The target is the DNA translocase FtsK from Pseudomonadota, possibly a single domain of it: APGESSGEADPMYDQAVAIVLQHRKASISLVQRHLRIGYNRAARLLEQMEKSGLVGALAANEDLSRFIL

The starting nanobody, numbered sequentially along its chain, is: QVQLVESGGGLVQPGGSLRLSCAASGFILSEYEVNWYRQVPGQGLEWVTSISDDGNTYYADSVKGRFTVSRDNPKSTVSLQMNSLKPEDTGVYYCMAENTTEYYDMHWGQGTQVTVSS

The two are predicted to dock like this:
């Protein structure tokens, strides 16, 4: 299926999600510091998290279990 | 209207100092993590330093010990004190505010030029 087996997701997405969840902060600079990646890549990872609903759920202090893969 | 405005850039000799300021209007800066980035022509944005909404500070290895970031929430400003400047510090410095509370939100300043040259 698209997006799971044939899609070209950023291989660091799950690591970026883990960092955001561990620190409870959806911050581009936080992701950059921990993954040692450039600004554009970190920004795209955060955009993907925002589209998935993670950023909104974190800001609203919701149950985040649905984002753990 | 939401705005971030950087100021304080200029030309300085190696070993000199500059103090940059980032002034916010139209939003509550105290709820934001504020980041400083810099860009050398032909290169991507380089993260320089961050100050969290609760006052924790973080620095890139290349500036640690020379740069100090601080915030003044009543004045809606963040400042970057840059000491012992090197030619490698030359670039356009941008402040960027990220809101990590109720809604994700991100604002960029227009940038201020810092040139370190003899």
């Amino acid at each position: 299926a698209p997006g799971e087996s044939s899609g070209e997701a950023d291989p660091m997405y799950d690591q970026a999600v883990a960092i955001v969840l561990q620190h409870r902060k959806a911050s581009i600079s936080l992701v950059q510091r921990h993954l040692r990646i450039g600004y554009n890549r970190a920004a795209r990872l955060l955009e993907q998290m925002e589209k998935s609903g993670l950023v909104g759920a974190l800001a609203a202090n919701e149950d985040l279990s649905r984002f753990i893969l | 209207q939401v705005q971030l405005v950087e100021s304080g850039g200029g030309l300085v000799q190696p070993g000199g100092s500059l103090r940059l300021s980032c002034a916010a209007s139209g939003f509550i800066l105290s709820e934001y993590e504020v980041n400083w980035y810099r860009q050398v022509p032909g290169q991507g944005l380089e993260w320089v330093t961050s100050i969290s909404d609760d006052g924790n500070t973080y620095y890139a290895d290349s500036v640690k010990g020379r740069f100090t970031v601080s915030r003044d929430n009543p004045k809606s400003t963040v400042s970057l004190q840059m000491n012992s400047l090197k030619p490698e510090d030359t670039g356009v410095y941008y402040c960027m505010a990220e809101n990590t509370t109720e809604y994700y939100d991100m604002h960029w300043g227009q940038g201020t030029q810092v040139t370190v040259s003899s």

All structures and binding outcomes here are computed predictions, untested by experiment.

Q: Does Tyr58Trp, in CDR2, make the nanobody bind the target better?

A: No, predicted binding stays about the same. Either ring rests against the target's Arg33, and the larger one finds no new partner. The starting nanobody remains the reference, the best design so far, on which each new design is built and judged.

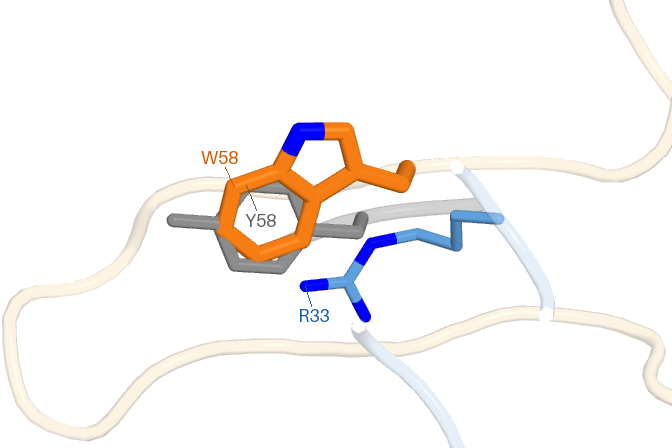
Tyr58Trp beside target Arg33, with the old side chain gray, the new one orange and the target blue. Throughout, dashed lines are the polar contacts of just the one model drawn; the text follows the consensus of the predictions, so the two can differ.

Q: Do the CDR3 substitutions Met96Tyr and Tyr104Phe weaken the interaction?

A: Yes, the modelled interaction is far weaker. In the reference, Met96 has no steady target contact, while Tyr104 leans on the target's Ala26. The design cannot be placed reliably on the target, so its contacts offer no explanation.

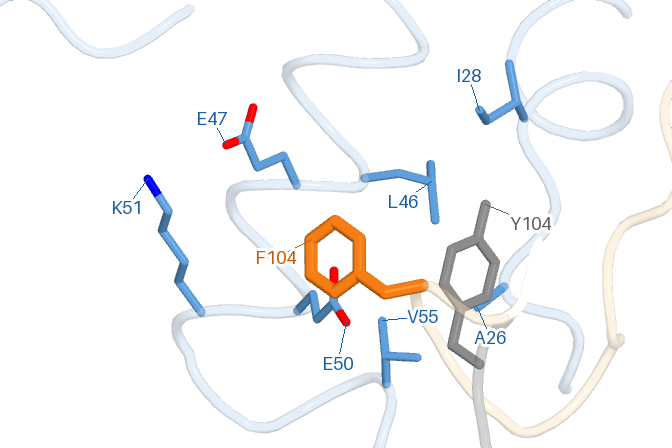
Tyr104Phe, laid onto the reference pose, with target residues including Ala26, Glu47 and Glu50.

Q: Should we prioritize Met96Tyr with Glu98Thr, both in CDR3?

A: No, predicted binding falls sharply. The binder's Glu98 hydrogen bonds to the target's Ser27 and the backbone of its Ile28. Threonine may be too short to do this, but no trustworthy pose emerges, and Met96Tyr could also be responsible.

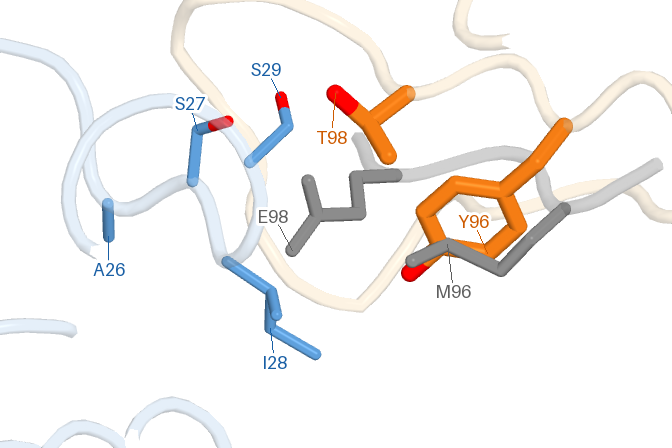
Glu98Thr and Met96Tyr with target Ala26, Ser27, Ile28 and Ser29.

Q: Does Met96Trp alone improve binding?

A: No, the design is predicted to bind far worse, with no dependable pose. Although Met96 holds nothing steadily on the target, the position matters. Perhaps a bulky ring crowds the interface or distorts the base of CDR3.

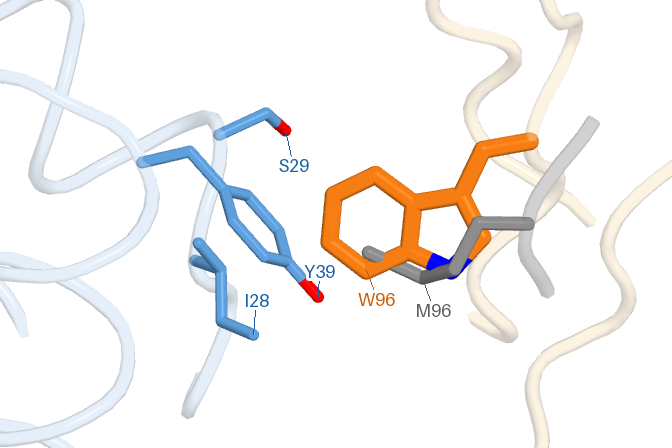
Met96Trp with target Ile28, Ser29 and Tyr39.

Q: Does Ser50Tyr, in CDR2, weaken the interaction?

A: Yes, it weakens the predicted interaction. The binder's small Ser50 hydrogen bonds to the target's Arg33, which also lies against the binder's Trp47 and Tyr58. Another ring may not fit there, though the new pose is too uncertain to tell.

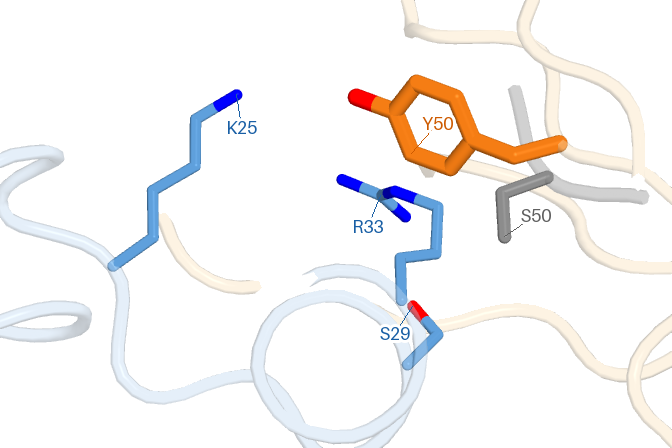
Ser50Tyr with target Lys25, Ser29 and Arg33.

Q: Should we prioritize Glu31Arg in CDR1 with Tyr103Phe in CDR3?

A: Yes, predicted binding rises, and this design becomes the reference. Binder position 31 has no steady contact before or after. Tyr103 has none either, but Phe103 settles against the target's Ile28, Leu46, Glu47 and Glu50. Losing the hydroxyl plausibly lets the ring bury itself among aliphatic side chains and the glutamates' carbon stems.

The binder's Thr100 also gains a backbone-to-backbone hydrogen bond with target Ala26, its Tyr104 moves from that alanine to target Glu50, and its Ser50 loses the bond to target Arg33. The contacts point toward Phe103, but neither substitution is tested alone.

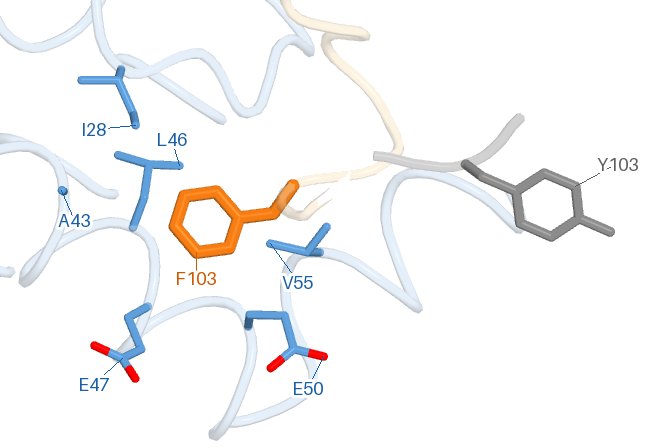
Tyr103Phe, with the old binder laid onto the new pose, among target residues including Ile28, Leu46, Glu47 and Glu50.

Q: Do Tyr58Asn and Glu98Phe make the nanobody bind better?

A: No, computed binding is far worse, and the pose is unresolved. Asparagine removes a ring that rests on target Arg33. Phenylalanine cannot supply Glu98's hydrogen bonds, which in this reference reach the target's Ser27, Ser29 and the backbone of Ile28 and Ser29. Either loss could matter.

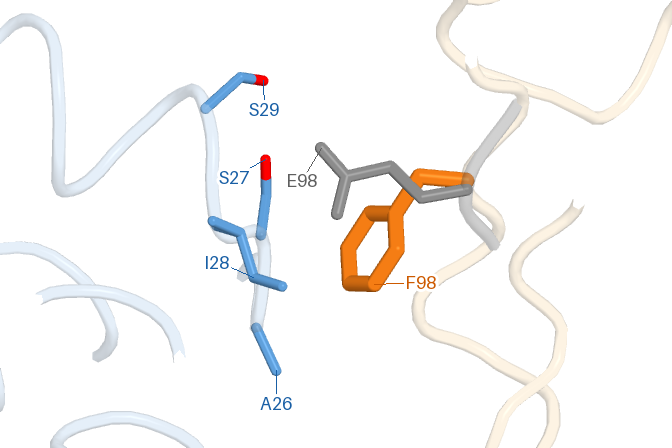
Glu98Phe, laid onto the reference pose, with target Ala26, Ser27, Ile28 and Ser29.

Q: Do Asn35Gly in CDR1 and Ser50Arg in CDR2 loosen the interaction?

A: Yes, the prediction is much weaker binding, without a reliable pose. Glycine cannot keep Asn35's side-chain hydrogen bond to target Ser29. Ser50 only grazes the target's Ser29 and Arg33, and arginine there might bring crowding and charge repulsion.

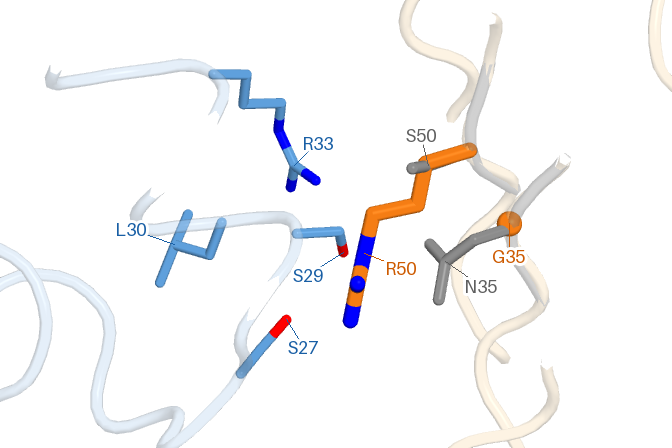
Ser50Arg and Asn35Gly, laid onto the reference pose, with target Ser27, Ser29, Leu30 and Arg33.

Q: Does Tyr104Lys, in CDR3, deserve priority when choosing binders to make?

A: Yes, expected binding rises, and the substitution joins the reference. Where tyrosine simply lies against the target's Glu50, lysine forms a salt bridge with it. The binder's Glu98 also gains packing against target Ile28. Pairing opposite charges at the edge of the Phe103 patch is the likely benefit.

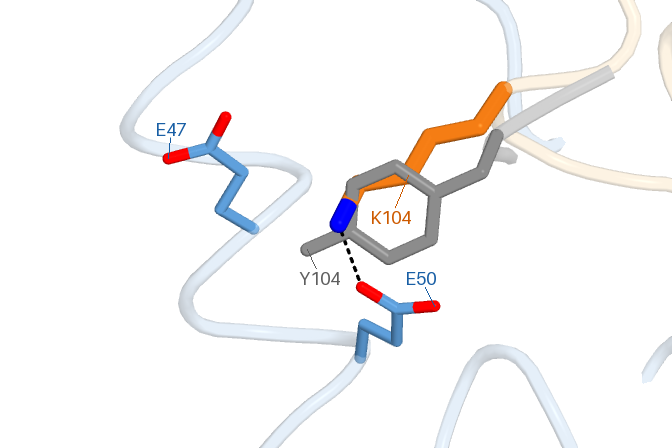
Tyr104Lys with target Glu47 and Glu50.

Q: Do Asn35Leu and Phe103Ile improve binding?

A: No, modelled binding is far worse, and no convincing pose appears. Leucine resembles Asn35 in size but cannot hydrogen bond to target Ser29. Isoleucine stays hydrophobic but may cover the target's Ile28 and Leu46 less well than a ring. Their effects cannot be separated.

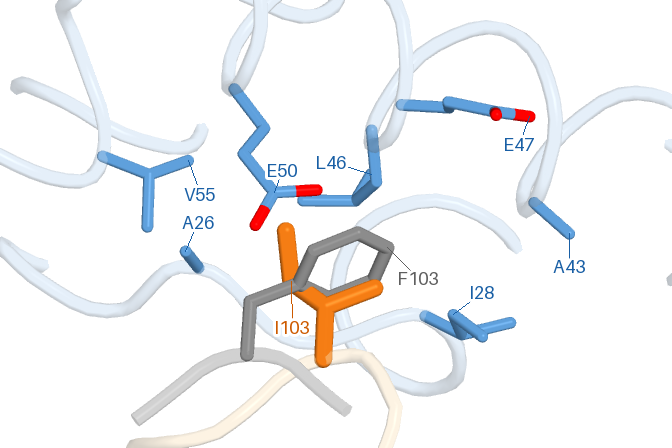
Phe103Ile with target residues including Ile28, Leu46, Glu47 and Glu50.

Q: Do Ser50Ile and Met96Leu weaken the interaction?

A: Yes, the predicted interaction weakens greatly. Ile50 presses against target Arg33, which serine only brushes, and Leu96, like methionine, scarcely reaches target Tyr39. The binder's Thr100 loses its packing against target Ser27. These modest changes do not explain so large a drop.

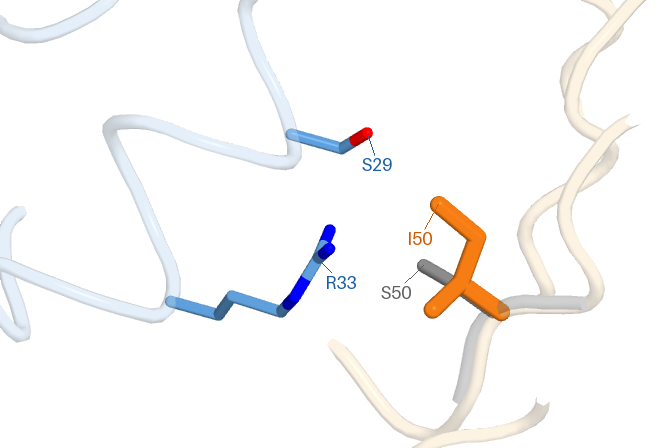
Ser50Ile with target Ser29 and Arg33.

Q: Should we prioritize Glu98Ile with Lys104His?

A: No, computed binding falls steeply. Ile98 gives up the hydrogen bonds to the target's Ser27 to Ser29 stretch and merely skims its Ala26. His104 hydrogen bonds to and lies against target Glu50, but the salt bridge is gone.

Elsewhere, the binder's Glu33, Trp47 and Ser50 pick up target Ser29, while Glu33 loses its salt bridge to target Arg33 and Phe103 leaves target Glu50. The new contacts apparently cannot compensate.

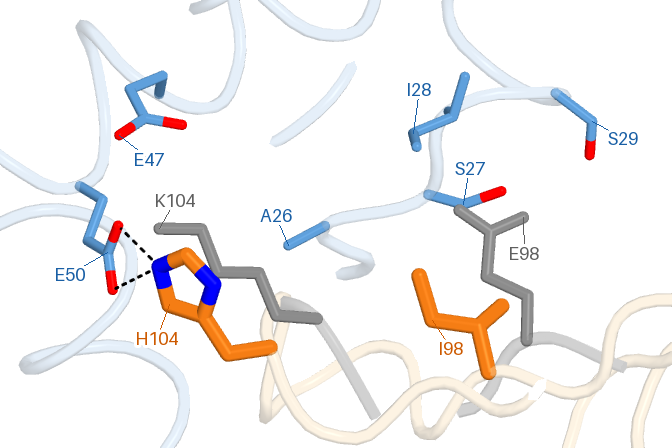
Glu98Ile and Lys104His with target Ala26 through Ser29, Glu47 and Glu50.

Q: Does Phe103Trp make the nanobody bind better?

A: No, predicted binding is about the same, so the reference keeps phenylalanine. Tryptophan still covers the target's Ile28, Leu46 and Glu50, exchanges Glu47 for Val55, and adds a hydrogen bond to Glu50. The patch seems to accept a larger ring without rewarding it.

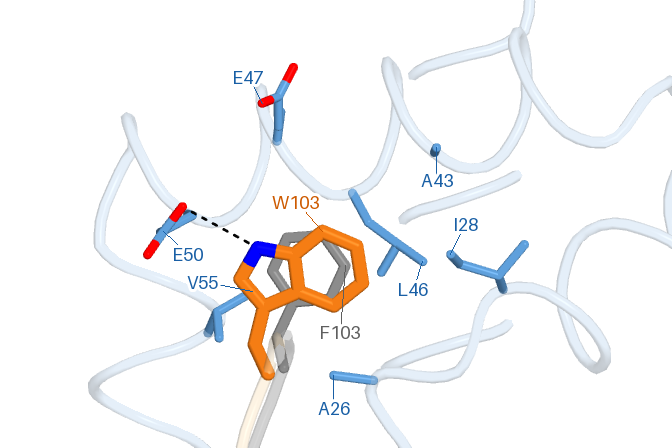
Phe103Trp with target residues including Ile28, Leu46, Glu50 and Val55.

Q: Do Glu98Met and Thr101Tyr, both in CDR3, weaken the interaction?

A: Yes, the modelled interaction weakens. Met98 preserves packing against the target's Ser27 and Ile28 but none of the hydrogen bonds. Tyr101 rests on target Ala59, which threonine hardly reaches. The binder's Glu33, Trp47 and Ser50 again pick up target Ser29, and the salt bridge to target Arg33 breaks. Packing may be a poor replacement for glutamate's polar bonds, although Tyr101 could contribute to the loss.

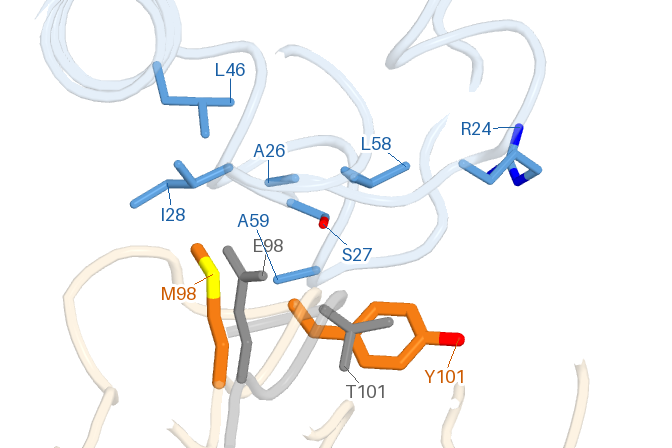
Glu98Met and Thr101Tyr with target residues including Arg24, Ser27, Ile28 and Ala59.

Q: Is Phe103Trp with Lys104Ile a design to prioritize?

A: No, expected binding falls. Ile104 has no steady contact in place of the salt bridge to target Glu50. Trp103 now lies against only the target's Glu50 and Val55, and the binder's Thr100 comes away from target Ser27. Since Phe103Trp alone is neutral, losing the lysine is the likely cause, at least in this pairing.

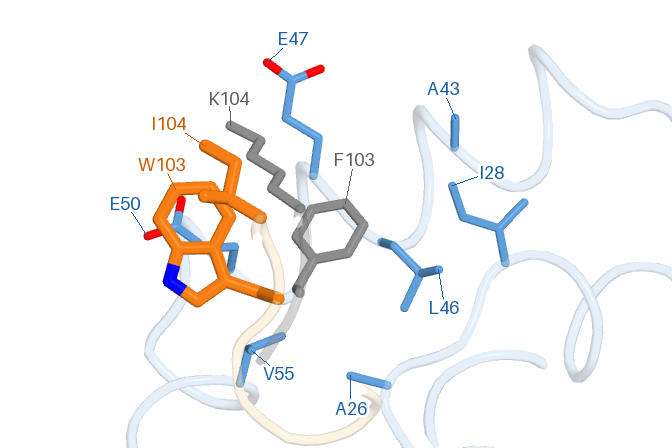
Phe103Trp and Lys104Ile with target residues including Ile28, Leu46, Glu50 and Val55.

Q: Do Ser50Glu and Lys104His improve binding?

A: No, computed binding stays about level, and the reference stands. The binder's new glutamate hydrogen bonds to target Ser29 and forms a salt bridge with target Arg33. The binder's Glu33 leaves that arginine for the target's Lys25 and Ser29. Meanwhile His104 holds target Glu50 by a hydrogen bond instead of a salt bridge, and Thr100 loses its packing against target Ser27. Gains and losses may cancel.

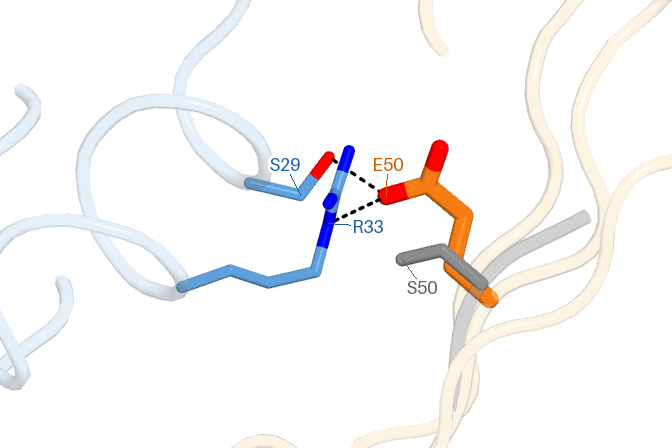
Ser50Glu with target Ser29 and Arg33.

Q: Does Glu98Ser alone weaken the interaction?

A: Yes, the predicted interaction is weaker. Serine makes no steady contact, apparently being too short to reach the target's Ser27 to Ser29 stretch. The binder's Thr100 also slips off target Ser27, and new contacts from Glu33 to target Ser29 and Lys104 to target Glu50 do not make up the difference. This design isolates the value of Glu98.

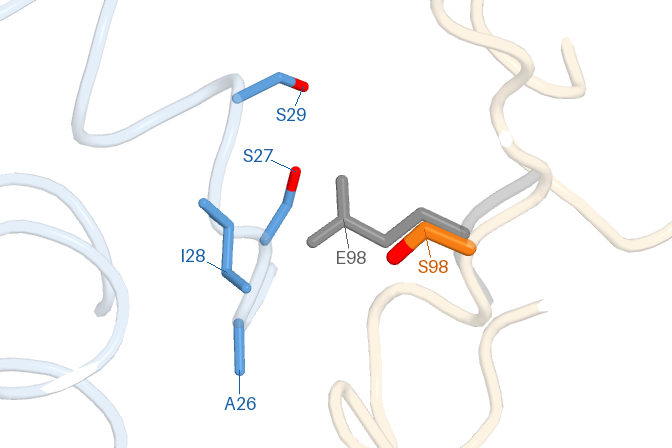
Glu98Ser with target Ala26, Ser27, Ile28 and Ser29.

Q: Should we prioritize Asp53Thr in CDR2 with Thr101Ile in CDR3?

A: Yes, predicted binding rises, and both substitutions enter the reference. Asp53 only brushes target Lys25, and Thr53 has no steady contact. Thr101 grazes the target's Arg24 and Ala59, whereas Ile101 sits against Ala59, a plausible match of nonpolar side chains. The binder's Phe103 extends to target Val55, while its Met106 loses packing against target Ile28. Neither substitution can take sole credit.

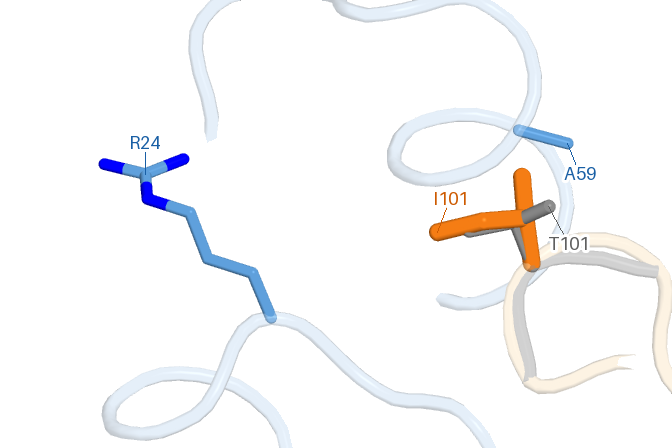
Thr101Ile with target Arg24 and Ala59.

This is the best design overall, carrying Glu31Arg, Asp53Thr, Thr101Ile, Tyr103Phe and Tyr104Lys. It is predicted to bind far better than the start, with moderate confidence in the modelled interface.

Its sequence is: QVQLVESGGGLVQPGGSLRLSCAASGFILSRYEVNWYRQVPGQGLEWVTSISTDGNTYYADSVKGRFTVSRDNPKSTVSLQMNSLKPEDTGVYYCMAENTIEFKDMHWGQGTQVTVSS

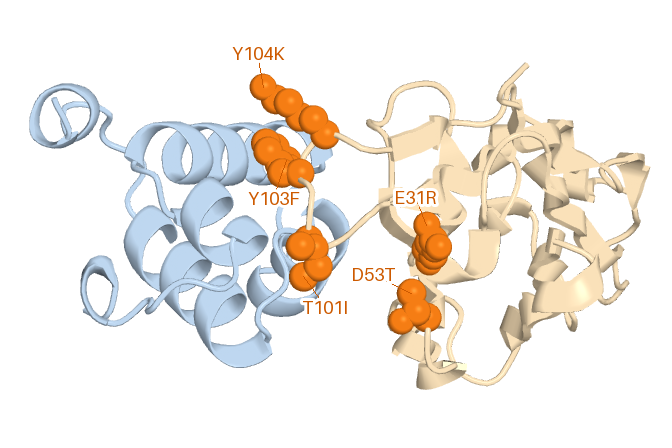
The whole final complex, with the target pale blue, the binder pale orange and side chains that differ from the start as orange spheres.

What, then, does this target want? In CDR3, the predictions favor glutamate at 98, hydrogen bonding to the target's Ser27, Ser29 and Ile28 backbone, with Thr100 pairing backbones with target Ala26. They favor phenylalanine or tryptophan at 103 for the target's patch around Ile28, Leu46 and Val55, and lysine at 104 for target Glu50. Isoleucine at 101 suits target Ala59, though its support comes from a paired substitution.

Outside CDR3, the modelled binder surrounds target Arg33 with Glu33, Trp47, Ser50 and an aromatic ring at 58, while Asn35 hydrogen bonds to target Ser29. Its framework Tyr37, Leu45 and Trp108 cover target Tyr39, Tyr37 bonds to target Gln32, and Asp61 pairs with target Arg36, although no design tests the framework.

The predictions argue against removing the carboxylate at binder position 98, or placing tryptophan at 96 or tyrosine at 50. Less directly, paired substitutions caution against other replacements of Met96, the loss of Asn35, arginine at 50, and isoleucine at 50, 103 or 104.